Mutating a helical minibinder against a TetR family transcriptional regulator

The starting design was a 71-residue minibinder that lay against a TetR family transcriptional regulator, mainly through its first helix, with a smaller contribution from its second. All structures and effects on binding described here came from a structure prediction model, and none was measured in the laboratory.

Target sequence: MTNRKSQIIELTLKNIQEKGFTSFSYDHLAKELGVTKASIHYHFEKKEDLGVAVCERIQKGLGDVYILTKESAIAAEEKPFAFILQRIKFLEQNGVCPISALQADYQELSQAMQEKIQQLSQMEVDVLVDLLQDAKQHGSLKSTEDLEALAILLISSTKGALQYKRVLGEDFFHKMLEQLKELLK

Starting binder sequence: MEKKELYSKLEDLRDDLFEEELEALAKLKEFKKEHPDLFTDEEFEEIKSAITKFFSELYQIIEEAMEEAEQ

Co-folded model of the target and the binder:
Amino acid sequence: MTNRKSQIIELTLKNIQEKGFTSFSYDHLAKELGVTKASIHYHFEKKEDLGVAVCERIQKGLGDVYILTKESAIAAEEKPFAFILQRIKFLEQNGVCPISALQADYQELSQAMQEKIQQLSQMEVDVLVDLLQDAKQHGSLKSTEDLEALAILLISSTKGALQYKRVLGEDFFHKMLEQLKELLK
Amino acid sequence: MEKKELYSKLEDLRDDLFEEELEALAKLKEFKKEHPDLFTDEEFEEIKSAITKFFSELYQIIEEAMEEAEQ
């Protein structure tokens, strides 16, 4: 039961990264898992219930990496970029950021989903601002007064780079990462 | 090996070690959650400090090599 529930969440997360939230159905999930549609409805009565659970799964992952990054011995000035790299390292091949995929579908989603995506998006900014603030206090960080704008720049450019990687390949992605490193010097 | 290529390989190594550090810290946190009465909070903090001290020493060695490669 708990193992099945997690399998449904993880498969849905994969589908969101590849095709977005609006493109999957319980029929498709059941077929891919080799189970009945009733088995999926047992755990998640409505598609919205599954969507909220996926958002909570993403939020937990984001928080876990943030806390561990804070606890790490790596130098404070390295933590913002290391955190970003860690977050993207385990994406499906040619996958996009799942937060980015949900944001793209945002206007088509229920109010409950919209509220979760807002909370998740704000959390993503807030944790990176905290890491940037620590980096500024304990090391050399390029002189900038608006850490929230810098966080948004880093987040959005990284997410965009993943989309370009899907289309133009790995060499383009590495070029973008090198430019992001230069911005943080 | 060119110094620019060496610097990049050392960066990759540091990034890989960061992943290992996070995995070790995550494993300790999971162990504490599963067995909260085996060690005091101070003993868990001692173990955590030993992990971060070990990786701190590795980072220092790699970063010194990176600086030399940049010269």
């Amino acid at each position: 039961m708990t193992n099945r529930k997690s399998q449904i969440i993880e498969l849905t997360l994969k589908n969101i990264q590849e095709k977005g939230f609006t493109s999957f159905s319980y029929d498709h999930l059941a077929k891919e898992l080799g189970v009945t549609k009733a088995s999926i409805h047992y755990h998640f009565e409505k598609k919205e219930d599954l969507g909220v659970a996926v958002c909570e799964r993403i939020q937990k992952g984001l928080g876990d990496v943030y806390i561990l990054t804070k606890e790490s011995a790596i130098a404070a000035e390295e933590k913002p970029f290391a955190f970003i790299l860690q977050r993207i390292k385990f994406l499906e091949q040619n996958g996009v950021c799942p937060i980015s995929a949900l944001q793209a579908d945002y206007q088509e989603l229920s109010q409950a989903m919209q509220e979760k995506i807002q909370q998740l998006s704000q959390m993503e900014v807030d944790v990176l601002v905290d890491l940037l603030q620590d980096a500024k206090q304990h090391g050399s960080l390029k002189s900038t007064e608006d850490l929230e704008a810098l966080a948004i720049l880093l987040i959005s450019s990284t997410k965009g780079a993943l989309q370009y990687k899907r289309v133009l390949g790995e060499d383009f992605f590495h070029k973008m990462l090198e430019q992001l490193k230069e911005l943080l010097k | 090996m060119e110094k620019k290529e060496l610097y990049s390989k050392l960066e990759d190594l540091r990034d890989d070690l960061f992943e290992e550090e996070l995995e070790a810290l995550a494993k300790l946190k999971e162990f504490k959650k599963e067995h909260p009465d085996l060690f005091t909070d101070e003993e868990f903090e001692e173990i955590k400090s030993a992990i971060t001290k070990f990786f701190s020493e590795l980072y220092q060695i790699i970063e010194e090599a990176m600086e030399e490669a940049e010269q």

The site comprised a short target loop, S72, A73 and I74, and the helices on either side. From binder helix 1, F18 nestled among target T69, S72, I74 and A82, while E21 hydrogen-bonded to the loop. Binder L22 and L25 continued along the surface, meeting target L68, Q86 and E71. In the other direction, binder D15 rested against target L85. Salt bridges joined binder E11 to target K181, binder R14 to target E78, and binder D16 and E19 to target K89. From helix 2, binder K48 paired with target E71, and binder Y59 lay against the loop.

Each variant carried one mutation and was compared with the baseline, meaning the best design up to that point. Mutations always refer to the binder.

1. When introduced into the starting binder, K29M had essentially no effect on predicted binding. The lysine, on helix 1, had only grazed target I67, L68 and E71, and the methionine made no lasting contact. A side chain this peripheral probably had little to lose by giving up its charge. The starting design remained the baseline.

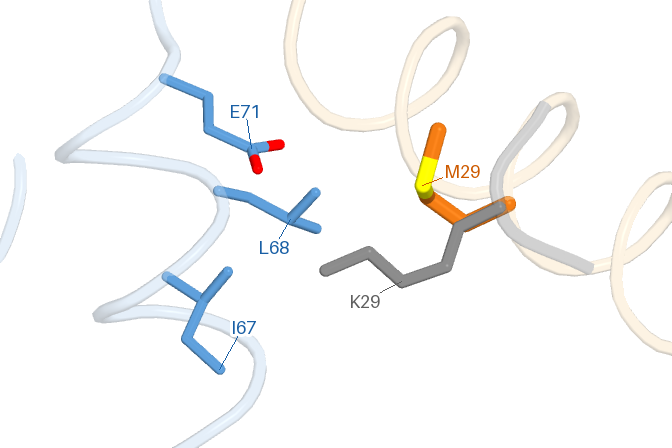
K29M beside target I67, L68 and E71, with the old side chain in gray, the new one in orange and target residues in blue. Throughout, dashed lines are the polar contacts of just the one model drawn; the description keeps to bonds found in a majority of the models.

2. The model suggested that E21V severely hindered recognition of the target. The helix 1 glutamate had lain against target S72 and A73, hydrogen-bonding to S72 and to the backbone of A73. With valine, the binder could no longer be placed with confidence, so there were no new contacts to interpret. Valine is short and has no polar group, and the likely cost was the loss of those bonds to the loop. E21 was retained.

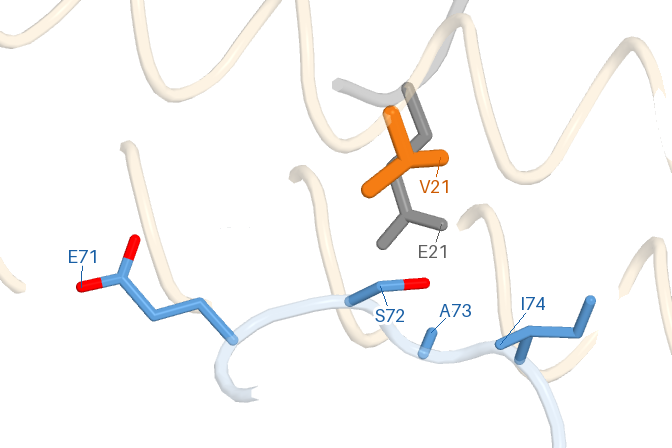
E21V laid onto the earlier design's pose, with target E71, S72, A73 and I74.

3. From what the model said, L25N likely diminished binding. The leucine, on helix 1, had leaned against target E71, whereas the asparagine merely brushed target L68. Although a glutamate ends in a charge, its stem offers nonpolar surface that a leucine can cover. The polar amide apparently gave up that fit without finding a hydrogen bond in return, and the mutation was dropped.

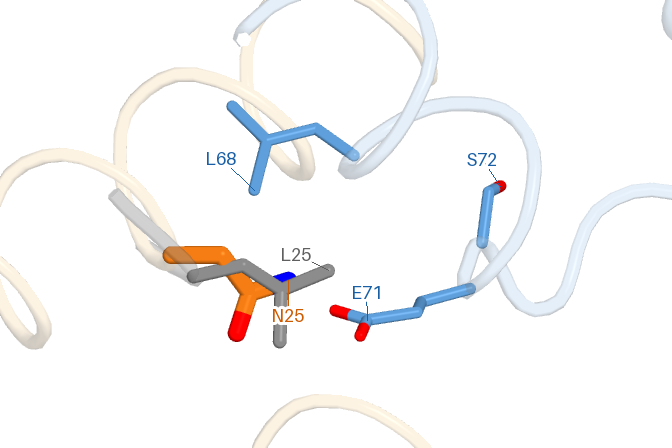
L25N with target L68, E71 and S72.

4. Carrying D16W, the binder formed a predicted interaction that roughly matched that of the baseline. The helix 1 aspartate's salt bridge to target K89 disappeared, and the tryptophan found no stable partner. Elsewhere, binder E63 came close to the like-charged target E78. The lost bridge seemed dispensable, perhaps because binder E19 also paired with K89. The baseline was unchanged.

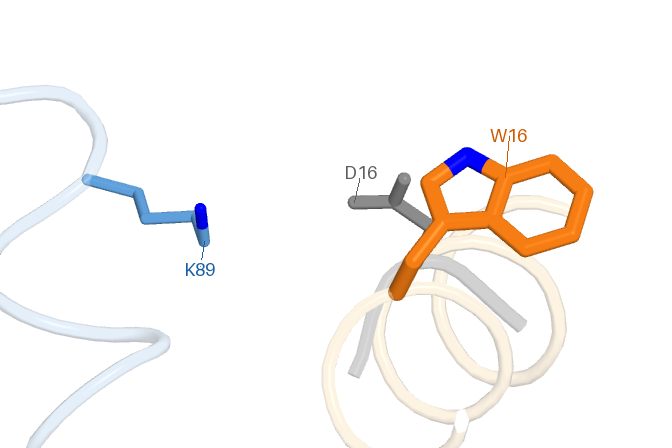
D16W with target K89.

5. For E21S, the call was that predicted binding was sharply down. As with valine, the glutamate's hydrogen bonds to target S72 and A73 gave way to a complex that could not be modelled reliably. Serine can form hydrogen bonds, so polarity alone appeared insufficient here. Its hydroxyl sits close to the helix and probably could not span the distance to the loop. The glutamate stayed.

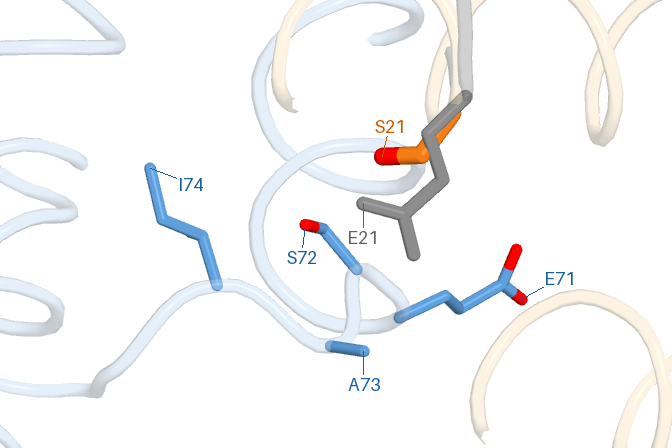
E21S superimposed on the earlier design's pose, near target E71, S72, A73 and I74.

6. With Y59V introduced, the computed affinity for the target fell steeply. The tyrosine had extended from helix 2 to cover target A73 and I74, and without it the model found no convincing arrangement of the two proteins. A small, branched side chain presumably could not replace the reach and broad face of the ring. Y59 was kept.

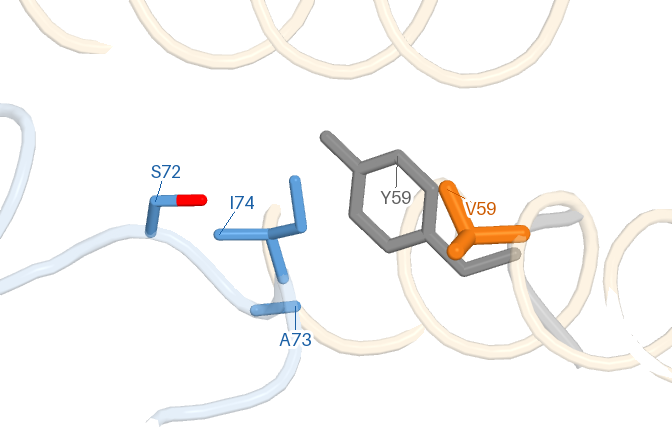
Y59V laid onto the earlier design's pose, with target S72, A73 and I74.

7. When introduced into the binder, E63K improved predicted binding. The helix 2 glutamate had made only glancing contact with target A75, and the lysine had no persistent partner, so direct contacts did not explain the gain. Electrostatics offered a plausible reason: E63 had approached target E78 in the D16W variant, and reversing its charge could have turned repulsion into attraction. The E63K design became the baseline.

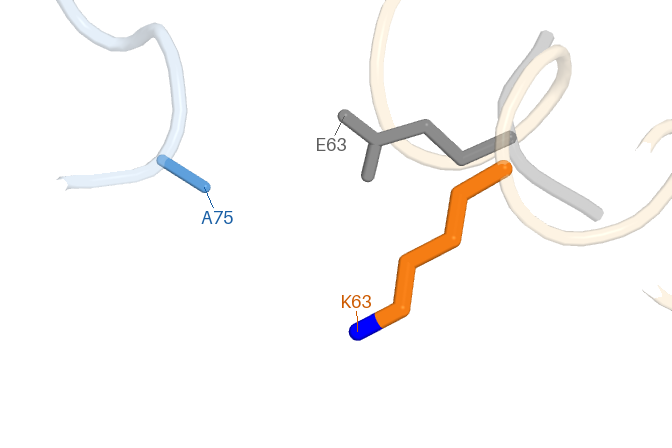
E63K beside target A75.

8. The model suggested that R14F, added to the E63K design, did not appreciably affect recognition. The helix 1 arginine had touched target I74 and formed a salt bridge with target E78. Phenylalanine lay against both but could not pair with the charge. Meanwhile, binder K63 picked up a salt bridge to E78, and binder D15 lost its contact with target L85. The ring's packing and the substitute bridge may have offset the losses. R14F was not carried forward.

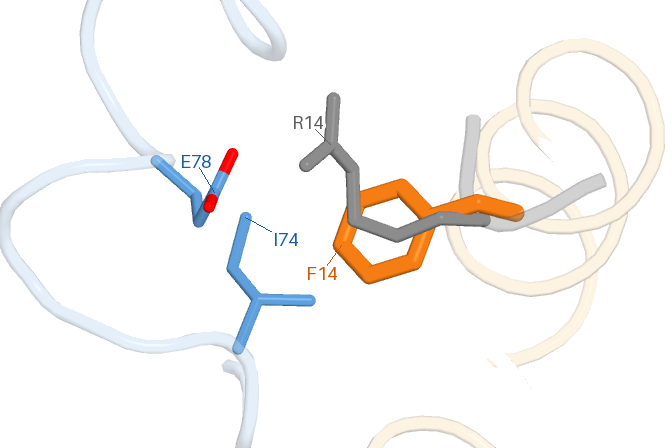
R14F with target I74 and E78.

9. According to the model, E21A likely diminished binding by a wide margin. Alanine removed the carboxylate that had bonded to target S72 and A73, and again no trustworthy complex emerged. Because alanine is small and suits a helix well, neither crowding nor a weakened helix seemed a likely cause. The failures of valine, serine and alanine together pointed to the glutamate's long, polar reach to the loop. The baseline remained the E63K design.

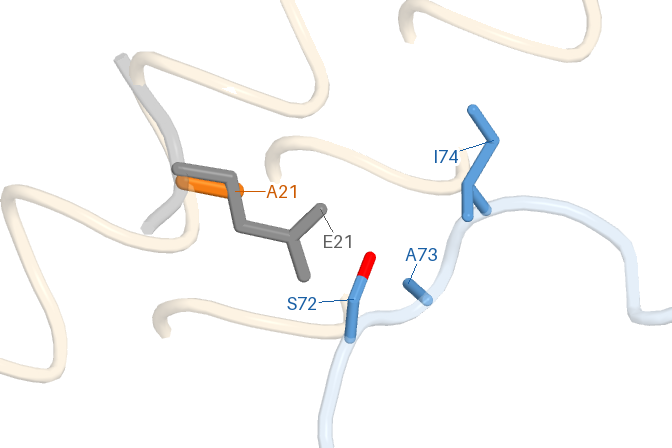
E21A placed on the earlier design's pose, next to target S72, A73 and I74.

10. Carrying F18L, the binder formed a weaker predicted interaction than the baseline did. The phenylalanine, central to the binding face of helix 1, had contacted target T69, S72, I74 and A82. Leucine kept I74 and A82 but no longer reached T69 or S72. It preserved the hydrophobic character while apparently leaving part of the hollow unfilled, and it was not adopted.

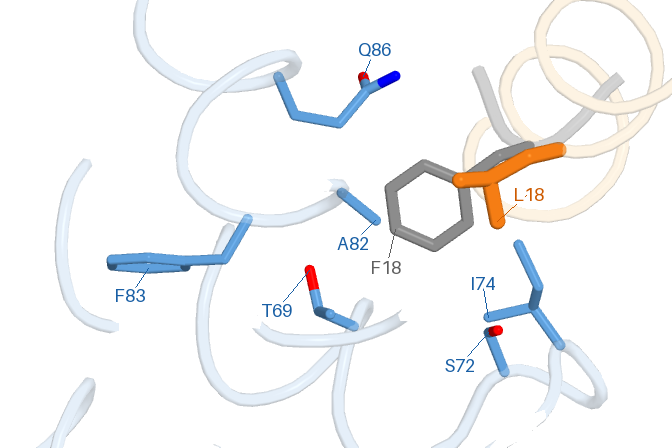
F18L among target T69, S72, I74, A82, F83 and Q86.

11. The call for F18W was that predicted binding was down. Tryptophan retained the phenylalanine's contacts with target T69, I74 and A82, reached target Q86 and hydrogen-bonded to target S72. Binder L25 also came to touch S72. However, binder E21 lost its own hydrogen bond to S72, binder D15 slipped off target L85, and binder K48 no longer lay against target E71. The larger ring seemed to gain its contacts by disturbing its neighbours. With both a smaller and a larger replacement faring worse, F18 stayed.

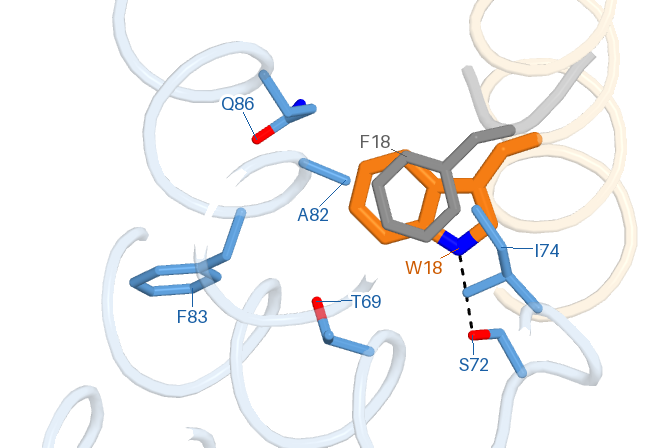
F18W among target T69, S72, I74, A82, F83 and Q86.

12. With K48L introduced, the computed affinity held about steady. The helix 2 lysine had rested against target E71 and formed a salt bridge with it, while the leucine did not engage the target. Exposed ion pairs often contribute little because water competes for both charges, which may have been the case here. The baseline kept its lysine.

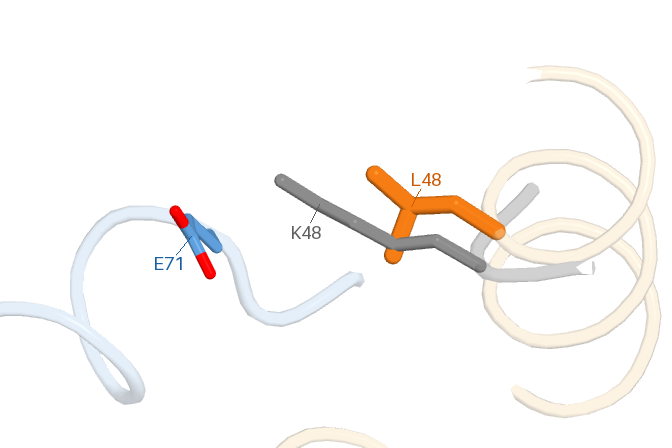
K48L with target E71.

13. When introduced into the baseline, E19S improved predicted binding. The helix 1 glutamate had formed a salt bridge with target K89. Serine stayed in contact with that lysine and hydrogen-bonded to both it and target Q86, although binder D15 lost its hold on target L85. A short hydroxyl probably suited this polar patch because it could engage both residues with less flexibility to surrender and no charge to strip of water. The E19S/E63K design became the baseline.

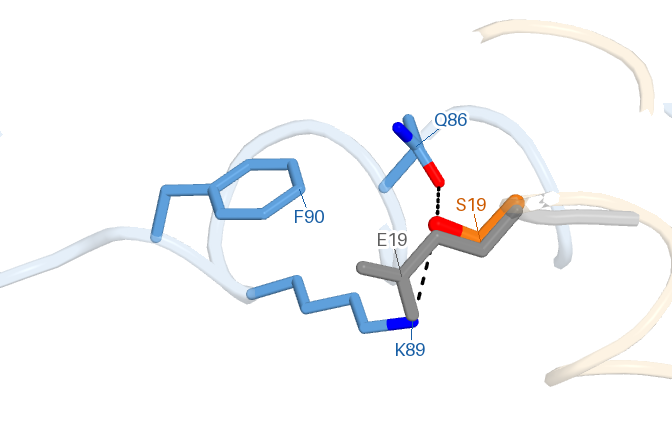
E19S with target Q86, K89 and F90.

14. The model suggested that D15Y enhanced recognition of the target. In the baseline, this helix 1 aspartate only skimmed target L85. Tyrosine spread across target I74, F81, A82 and L85 and hydrogen-bonded to target E78. The gain most likely came from covering a hydrophobic patch that a short, charged side chain had left unused, with the hydroxyl satisfying an acidic residue at its border. D15Y joined the baseline.

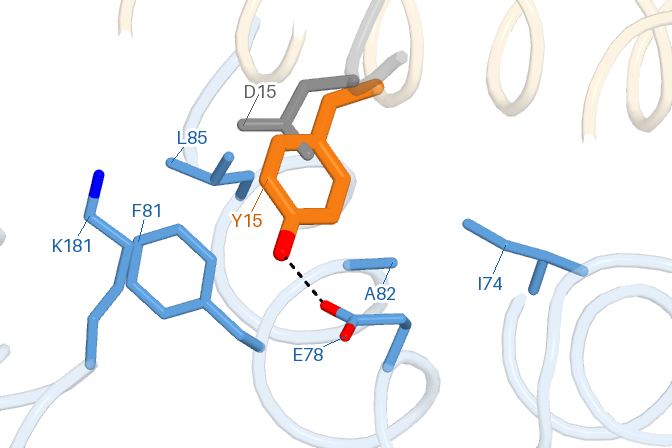
D15Y with target I74, E78, F81, A82, L85 and K181.

15. From what the model said, I47V likely had no real effect on binding. Neither the isoleucine nor the valine at this helix 2 position made sustained contact with the target. Trimming a methyl group away from the interface presumably left the binding face intact, and the mutation was not kept.

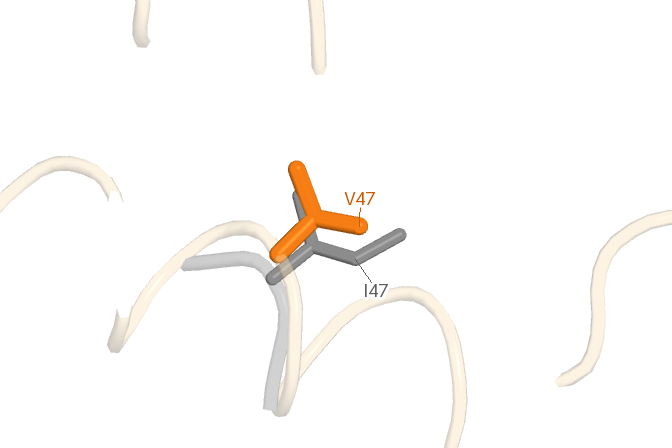
I47V, with no target residue near enough to be drawn.

The best design overall was D15Y/E19S/E63K. It was predicted to bind far better than the starting design, and its interface was modelled with confidence.

Final binder sequence: MEKKELYSKLEDLRYDLFSEELEALAKLKEFKKEHPDLFTDEEFEEIKSAITKFFSELYQIIKEAMEEAEQ

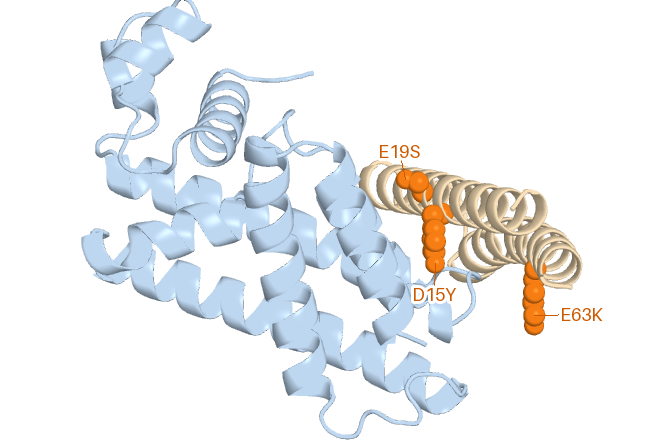
The final complex, with the target in pale blue, the binder in pale orange and the side chains changed by D15Y/E19S/E63K as orange spheres.

For this target, the predictions favored a binder that held the S72–I74 loop with both hydrogen bonds and aromatic packing. That meant glutamate at binder position 21, tyrosine at 59 and phenylalanine at 18, filling the hollow between the loop and target T69 and A82. Beside that core, they favored tyrosine at binder position 15 over the hydrophobic patch around target F81 and L85, serine at 19 for target Q86 and K89, and leucine at 25 against target E71. Lysine was preferred to glutamate at binder position 63, probably because of the nearby target E78.

Binder positions 14, 16, 29, 47 and 48 each tolerated the one substitution tried, so a salt bridge in the model was not necessarily an important one. The changes the predictions most disfavored were shortening binder E21 or Y59, followed by resizing F18 in either direction or replacing L25 with a polar asparagine.